The target is the Ner winged helix-turn-helix DNA-binding domain-containing protein from Acetobacteraceae.

Target sequence: MSESSNPRQPSRKLTEHEAVIIINRIKGREFQNRIAADFDVNPGRISDIKMGRLYPHLPRPPHWTWPKKTD

Starting nanobody, numbered sequentially along the chain: EVQLLESGGGEVQPGGSLRLSCAASGFTLSDYLMSWYRQAPGKQREWVSVIDPRGTTGYAESVKGRFTISRDNAKNTLYLQMSSLRAEDTAVYYCVREPFGRRRRRRDVPTYWGQGTLVTVKP

All structures and binding effects are computed predictions, and none has been tested by experiment.

## Round 1: positions 52 and 59

The binder's CDR2 changes from D to R at position 52 and Y to K at position 59. D52 lies against target I21 and forms a salt bridge with target R25, while Y59 grazes target V20. The pair is predicted to diminish binding sharply, so the starting design remains the running best. No reliable pose emerges, plausibly because R52 replaces attraction to target R25 with repulsion, although K59 may contribute.

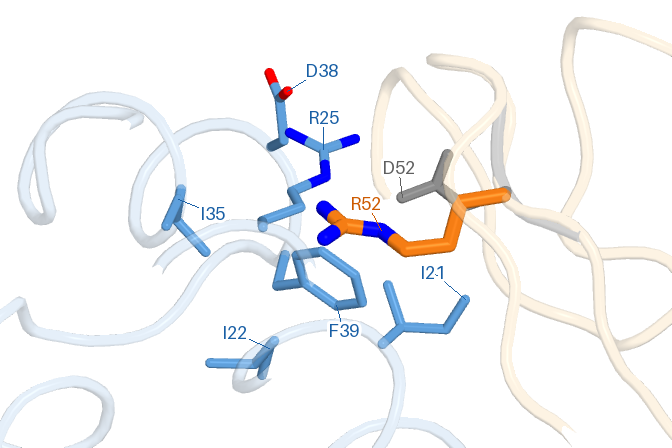
D to R at position 52, overlaid on the earlier pose near target I21 and R25, with the old side chain gray, the new one orange and target residues blue. Dashes in these pictures mark polar contacts in a single prediction; a bond that most other predictions lack is treated as absent in the text.

## Round 2: positions 100 and 103

The CDR3 mutations are F to I at position 100 and R to K at position 103. F100 rests on target D38 and F39, and R103 makes a backbone hydrogen bond to target D40. Predicted binding diminishes greatly, and both are discarded. The variant cannot be placed with confidence; isoleucine may be a poor substitute for the flat ring, but neither mutation is isolated.

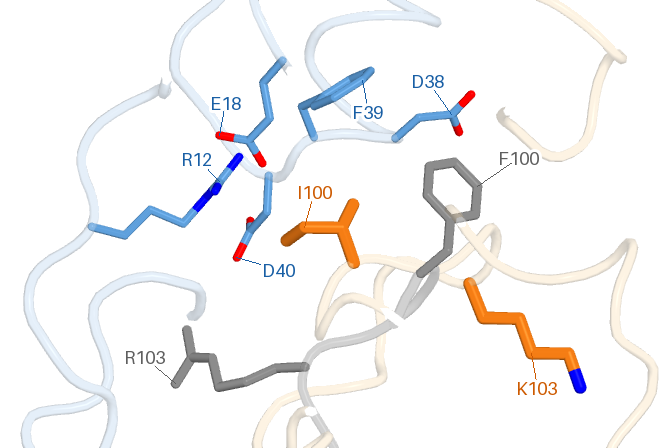
F to I at position 100 and R to K at position 103, near target D38, F39 and D40.

## Round 3: positions 57 and 104

T to I at position 57 in CDR2 accompanies R to G at position 104 in CDR3. T57 hydrogen-bonds through its backbone to target N24, whereas R104 has no stable partner. Predicted binding is essentially unchanged, and the running best stands. I57 preserves the bond, which needs no particular side chain. G104 makes no lasting contact, and binder R103 loses its bond to target D40.

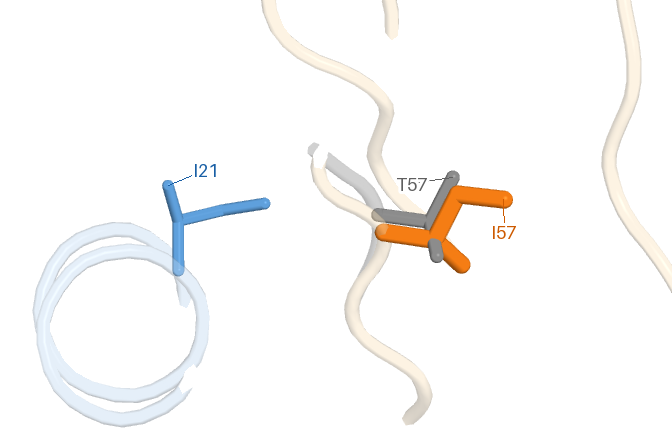
T to I at position 57, beside target I21.

## Round 4: position 57

T to I at position 57, the backbone partner of target N24, now comes alone. It is predicted to boost binding and enters the running best. The N24 bond persists, binder G101 gains a backbone bond with target D38, and binder R106 leaves the like-charged target R12, although binder R104 approaches it. Local contacts do not explain the gain, but comparison with round 3 suggests that G104 cancels it there.

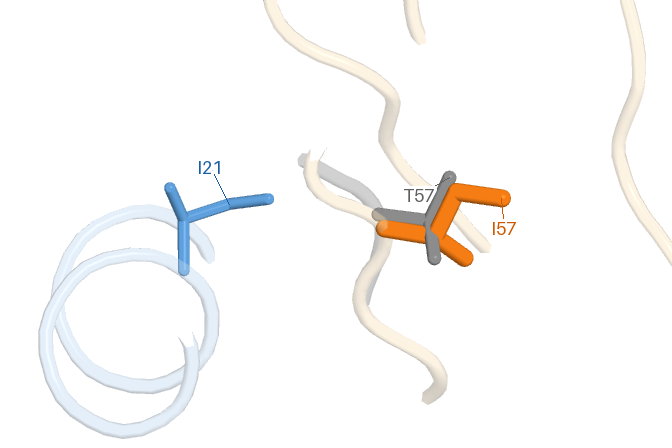
T to I at position 57, with target I21.

## Round 5: positions 100 and 104

This round combines F to L at position 100 with R to K at position 104. F100 contacts target D38 and F39, while R104 now touches target R12 and forms a salt bridge with target E18. The combination is predicted to diminish binding strongly and is dropped. L100 retains only F39, K104 has no steady partner, and binder R105 loses its salt bridge to target D40. Preserving hydrophobicity and charge seems insufficient when shape and reach change.

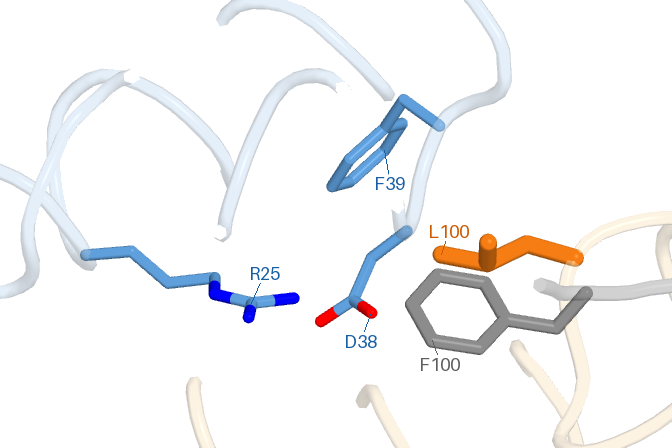
F to L at position 100, near target R25, D38 and F39.

## Round 6: positions 59 and 104

Y to A at position 59 removes a ring that skims target V20, and R to G at position 104 removes the partner of target E18. Together they are predicted to diminish binding, and neither is kept. The pose shifts: A59 still skims V20, G104 holds no contact, binder V50 leaves target H17, and binder R105 loses its bridge to target D40. The missing salt bridges are a plausible cause.

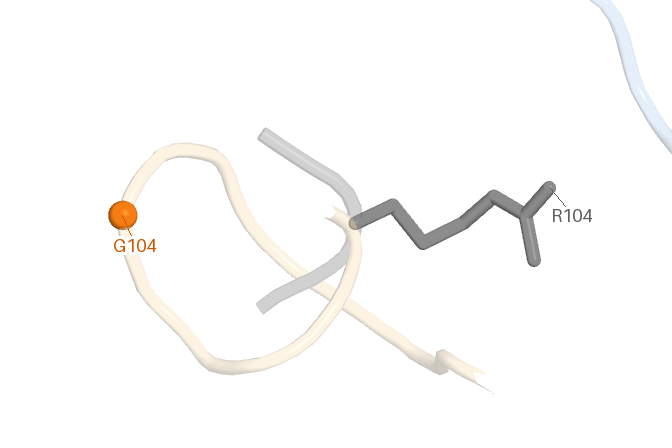
R to G at position 104, with the old binder overlaid on the new pose and no target residue close enough to draw.

## Round 7: positions 98 and 105

CDR3 changes from E to N at position 98 and R to W at position 105. E98 touches and hydrogen-bonds to target H17, and R105 forms a salt bridge with target D40. The pair is predicted to boost binding, and both join the running best.

N98 keeps the H17 bond, while W105 lies across target D38 and D40 and hydrogen-bonds to the backbone of target A37. Binder L33 gains contact with target I21 and F39, and framework Y37 bonds to target H17. Broader packing and added hydrogen bonds may outweigh the lost salt bridge, though neither mutation can be credited alone.

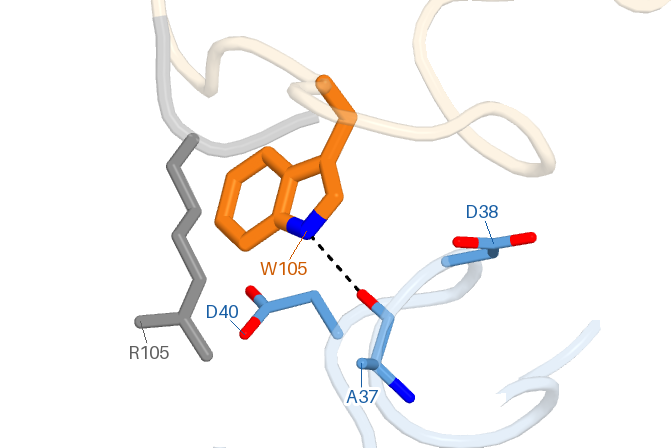
R to W at position 105, overlaid on the new pose near target A37, D38 and D40.

## Round 8: positions 54 and 98

R to N at position 54 in CDR2 is paired with N to W at position 98. R54 forms a salt bridge with target E30 near the like-charged target R25, and N98 bonds to target H17. Modeled binding diminishes, leaving the running best in place. N54 only brushes R25 and E30, and W98 touches H17 without a hydrogen bond. Losing either polar interaction could account for the decline.

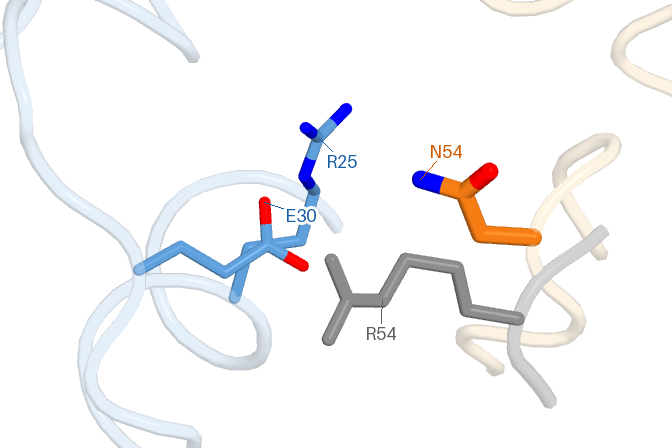
R to N at position 54, beside target R25 and E30.

## Round 9: position 100

The single mutation is F to K at position 100, where the ring now contacts target R12, F39 and D40. It is predicted to diminish binding severely and is not retained. K100 finds no stable contact, and binder W105 loses its bond to target A37. Despite the nearby acidic residues, this site appears to favor a nonpolar ring over a flexible positive chain.

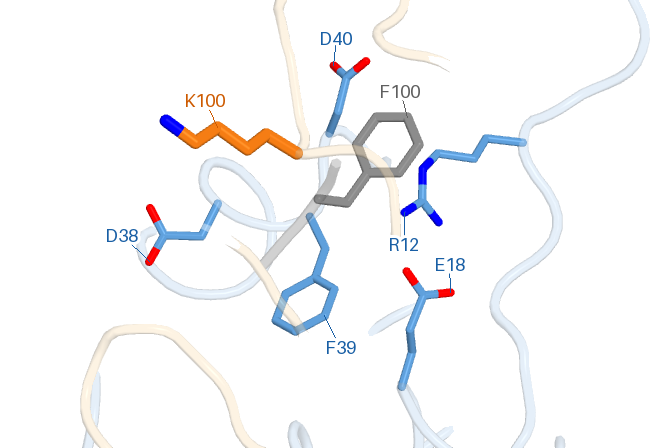
F to K at position 100, near target R12, D38, F39 and D40.

## Round 10: position 105

W to M at position 105 replaces the indole that covers target D38 and D40 and bonds to target A37. Methionine is predicted to diminish binding, so W105 stays. M105 contacts target R12, F39 and D40 and makes a backbone bond with D38, while binder F100 loses R12 and D40. The slimmer side chain may support the loop's packing less well.

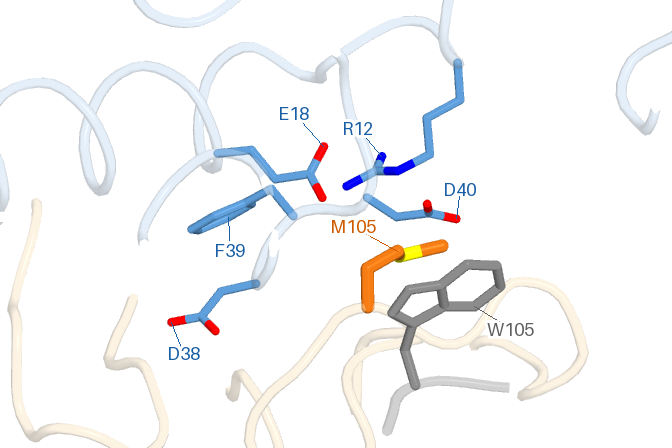
W to M at position 105, overlaid on the new pose near target R12, D38, F39 and D40.

## Round 11: positions 33 and 58

L to V at position 33 in CDR1 comes with G to L at position 58 in CDR2. L33 sits against target I21 and F39, and G58 lightly touches target V20, I21 and N24. These mutations are predicted to diminish binding greatly and are set aside. No dependable pose results. Valine may fall short of its partners, or leucine may crowd the target helix.

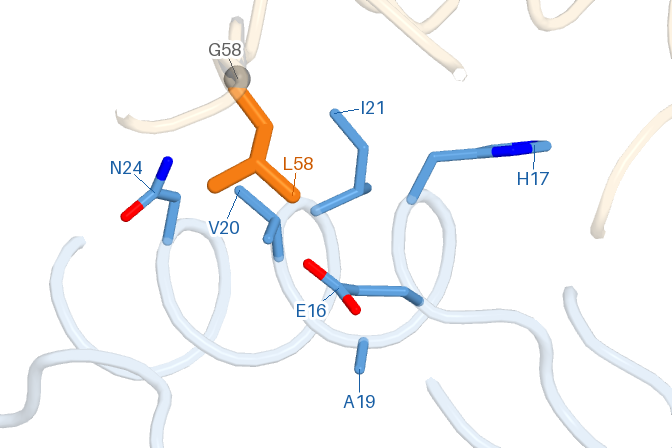
G to L at position 58, overlaid on the earlier pose near target V20, I21 and N24.

## Round 12: positions 103 and 105

The mutations are R to Y at position 103, near the like-charged target R34, and W to Y at position 105, which engages target A37, D38 and D40. Predicted binding diminishes, and the running best is unchanged. Y103 grazes D38, Y105 makes the same contacts as methionine, and binder L33 leaves target I21 and F39. A smaller ring may not replace the indole, although position 103 could share responsibility.

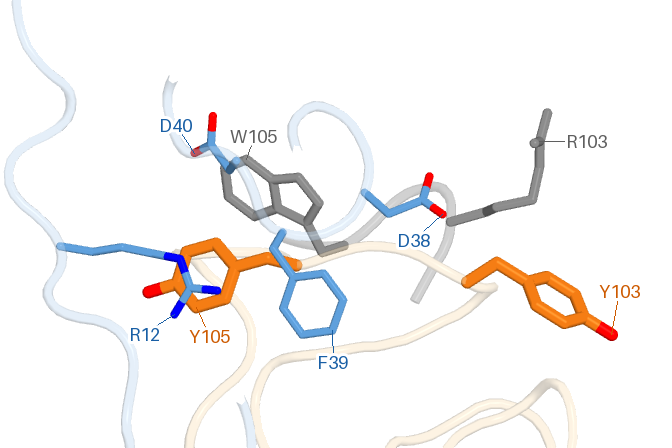
R to Y at position 103 and W to Y at position 105, overlaid on the new pose near target R12, D38, F39 and D40.

## Round 13: positions 33 and 100

L to V at position 33 is combined with F to Y at position 100. Both original residues touch target F39; L33 also meets target I21, and F100 meets target R12 and D40. The pair is predicted to diminish binding sharply and is discarded. Without a credible pose, the cause is uncertain: a shortened side chain or an added hydroxyl could disturb packing around F39.

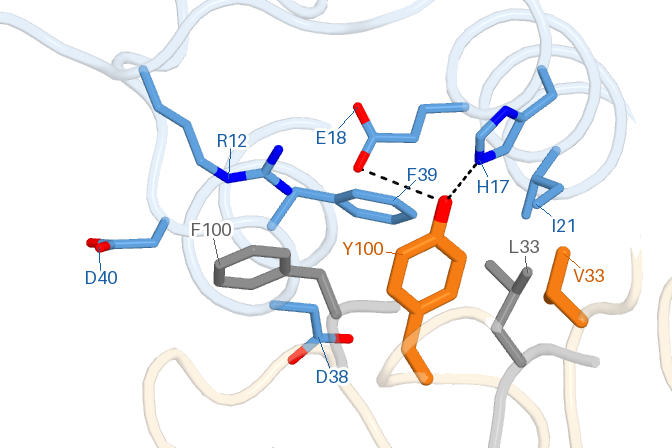
L to V at position 33 and F to Y at position 100, near target R12, I21, F39 and D40.

## Round 14: positions 33 and 58

Here L to V at position 33 accompanies G to I at position 58. L33 contacts target I21 and F39, while G58 skims target V20, I21 and N24. Computed binding diminishes steeply, and neither is carried forward. Again there is no reliable pose. V33 is common to three such results, which casts suspicion on it, but it never appears alone.

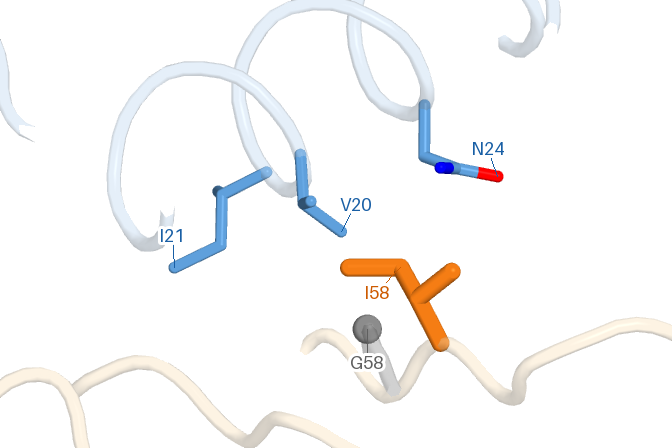
G to I at position 58, beside target V20, I21 and N24.

## Round 15: position 102

R to E at position 102 reverses the charge of a CDR3 residue that only brushes target D38. Binding is predicted to stay about the same, and the running best keeps R102. E102 makes no persistent contact. Although neighboring contacts rearrange, charge here seems to matter little.

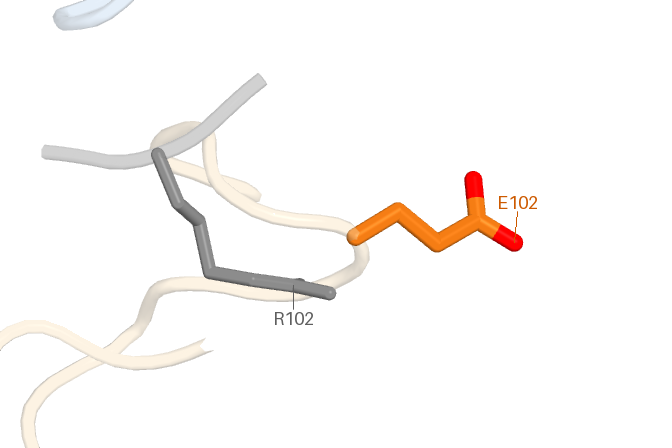
R to E at position 102, overlaid on the new pose with no target residue close enough to draw.

## Round 16: positions 102 and 104

R to P at position 102 comes with R to G at position 104. R102 grazes target D38, and R104 by now has no stable partner. The pair is predicted to boost binding and gives a new running best.

P102 has no steady contact, and G104 only brushes D38. However, binder F100 regains D38, and binder W105 adds a backbone bond to D38 and contact with target R12, while binder L33 loses target I21 and F39. Proline restricts the backbone and glycine permits tight turns, so the benefit may come from loop shape. Unlike in round 6, removing R104 costs no salt bridge.

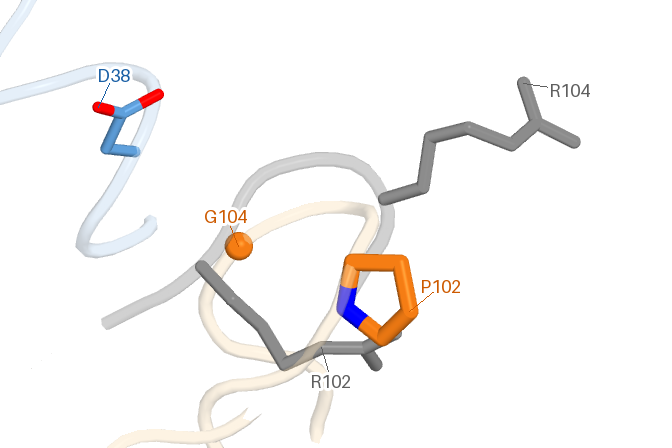
R to P at position 102 and R to G at position 104, overlaid on the new pose near target D38.

## Round 17: positions 59 and 100

Y to F at position 59 is paired with F to I at position 100. Y59 skims target V20, and F100 rests on target D38 and F39. The mutations are predicted to diminish binding greatly and are dropped. F59 still skims V20, whereas I100 keeps F39 but exchanges D38 for target E18. Loss of the ring at position 100 is the likelier cause, consistent with the other replacements there.

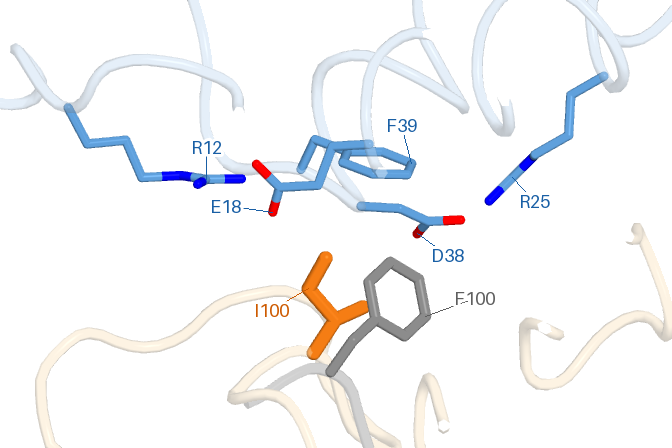
F to I at position 100, near target E18, D38 and F39.

## The resulting design

The overall best comes from round 16 and carries I57, N98, P102, G104 and W105. Together, these mutations are predicted to boost binding greatly over the start.

Final sequence: EVQLLESGGGEVQPGGSLRLSCAASGFTLSDYLMSWYRQAPGKQREWVSVIDPRGTIGYAESVKGRFTISRDNAKNTLYLQMSSLRAEDTAVYYCVRNPFGPRGWRRDVPTYWGQGTLVTVKP

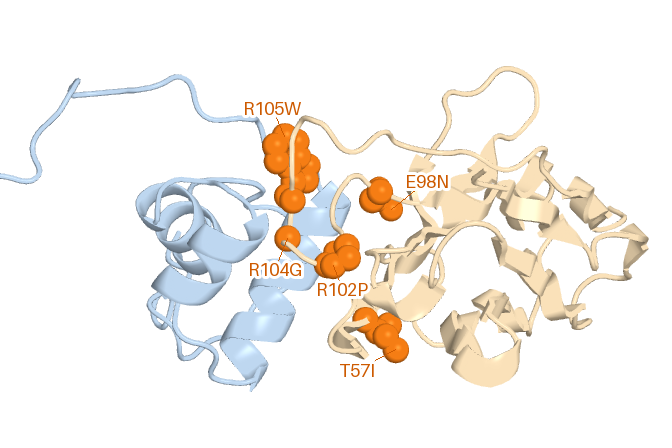
The final complex, with the target pale blue, the binder pale orange and side chains that differ from the start as orange spheres.

The predictions favor a binder that covers target H17, V20 and I21 with nonpolar surface, supplied by W47 and V50, and offers H17 hydrogen bonds from Y37 and N98. In CDR2, T56 adds packing and I57 bonds through its backbone to target N24. Complementary charges appear useful: acidic D52 faces target R25, and basic R54 faces target E30.

Against target D38, F39 and D40, the models prefer phenylalanine at binder position 100 and tryptophan at 105, with proline at 102 and glycine at 104 possibly shaping the loop. They argue against replacing F100, even conservatively, or shrinking W105. With less certainty, because these mutations come only in pairs, they also disfavor breaking the CDR2 salt bridges, shortening L33, and adding bulk at positions 58 or 98.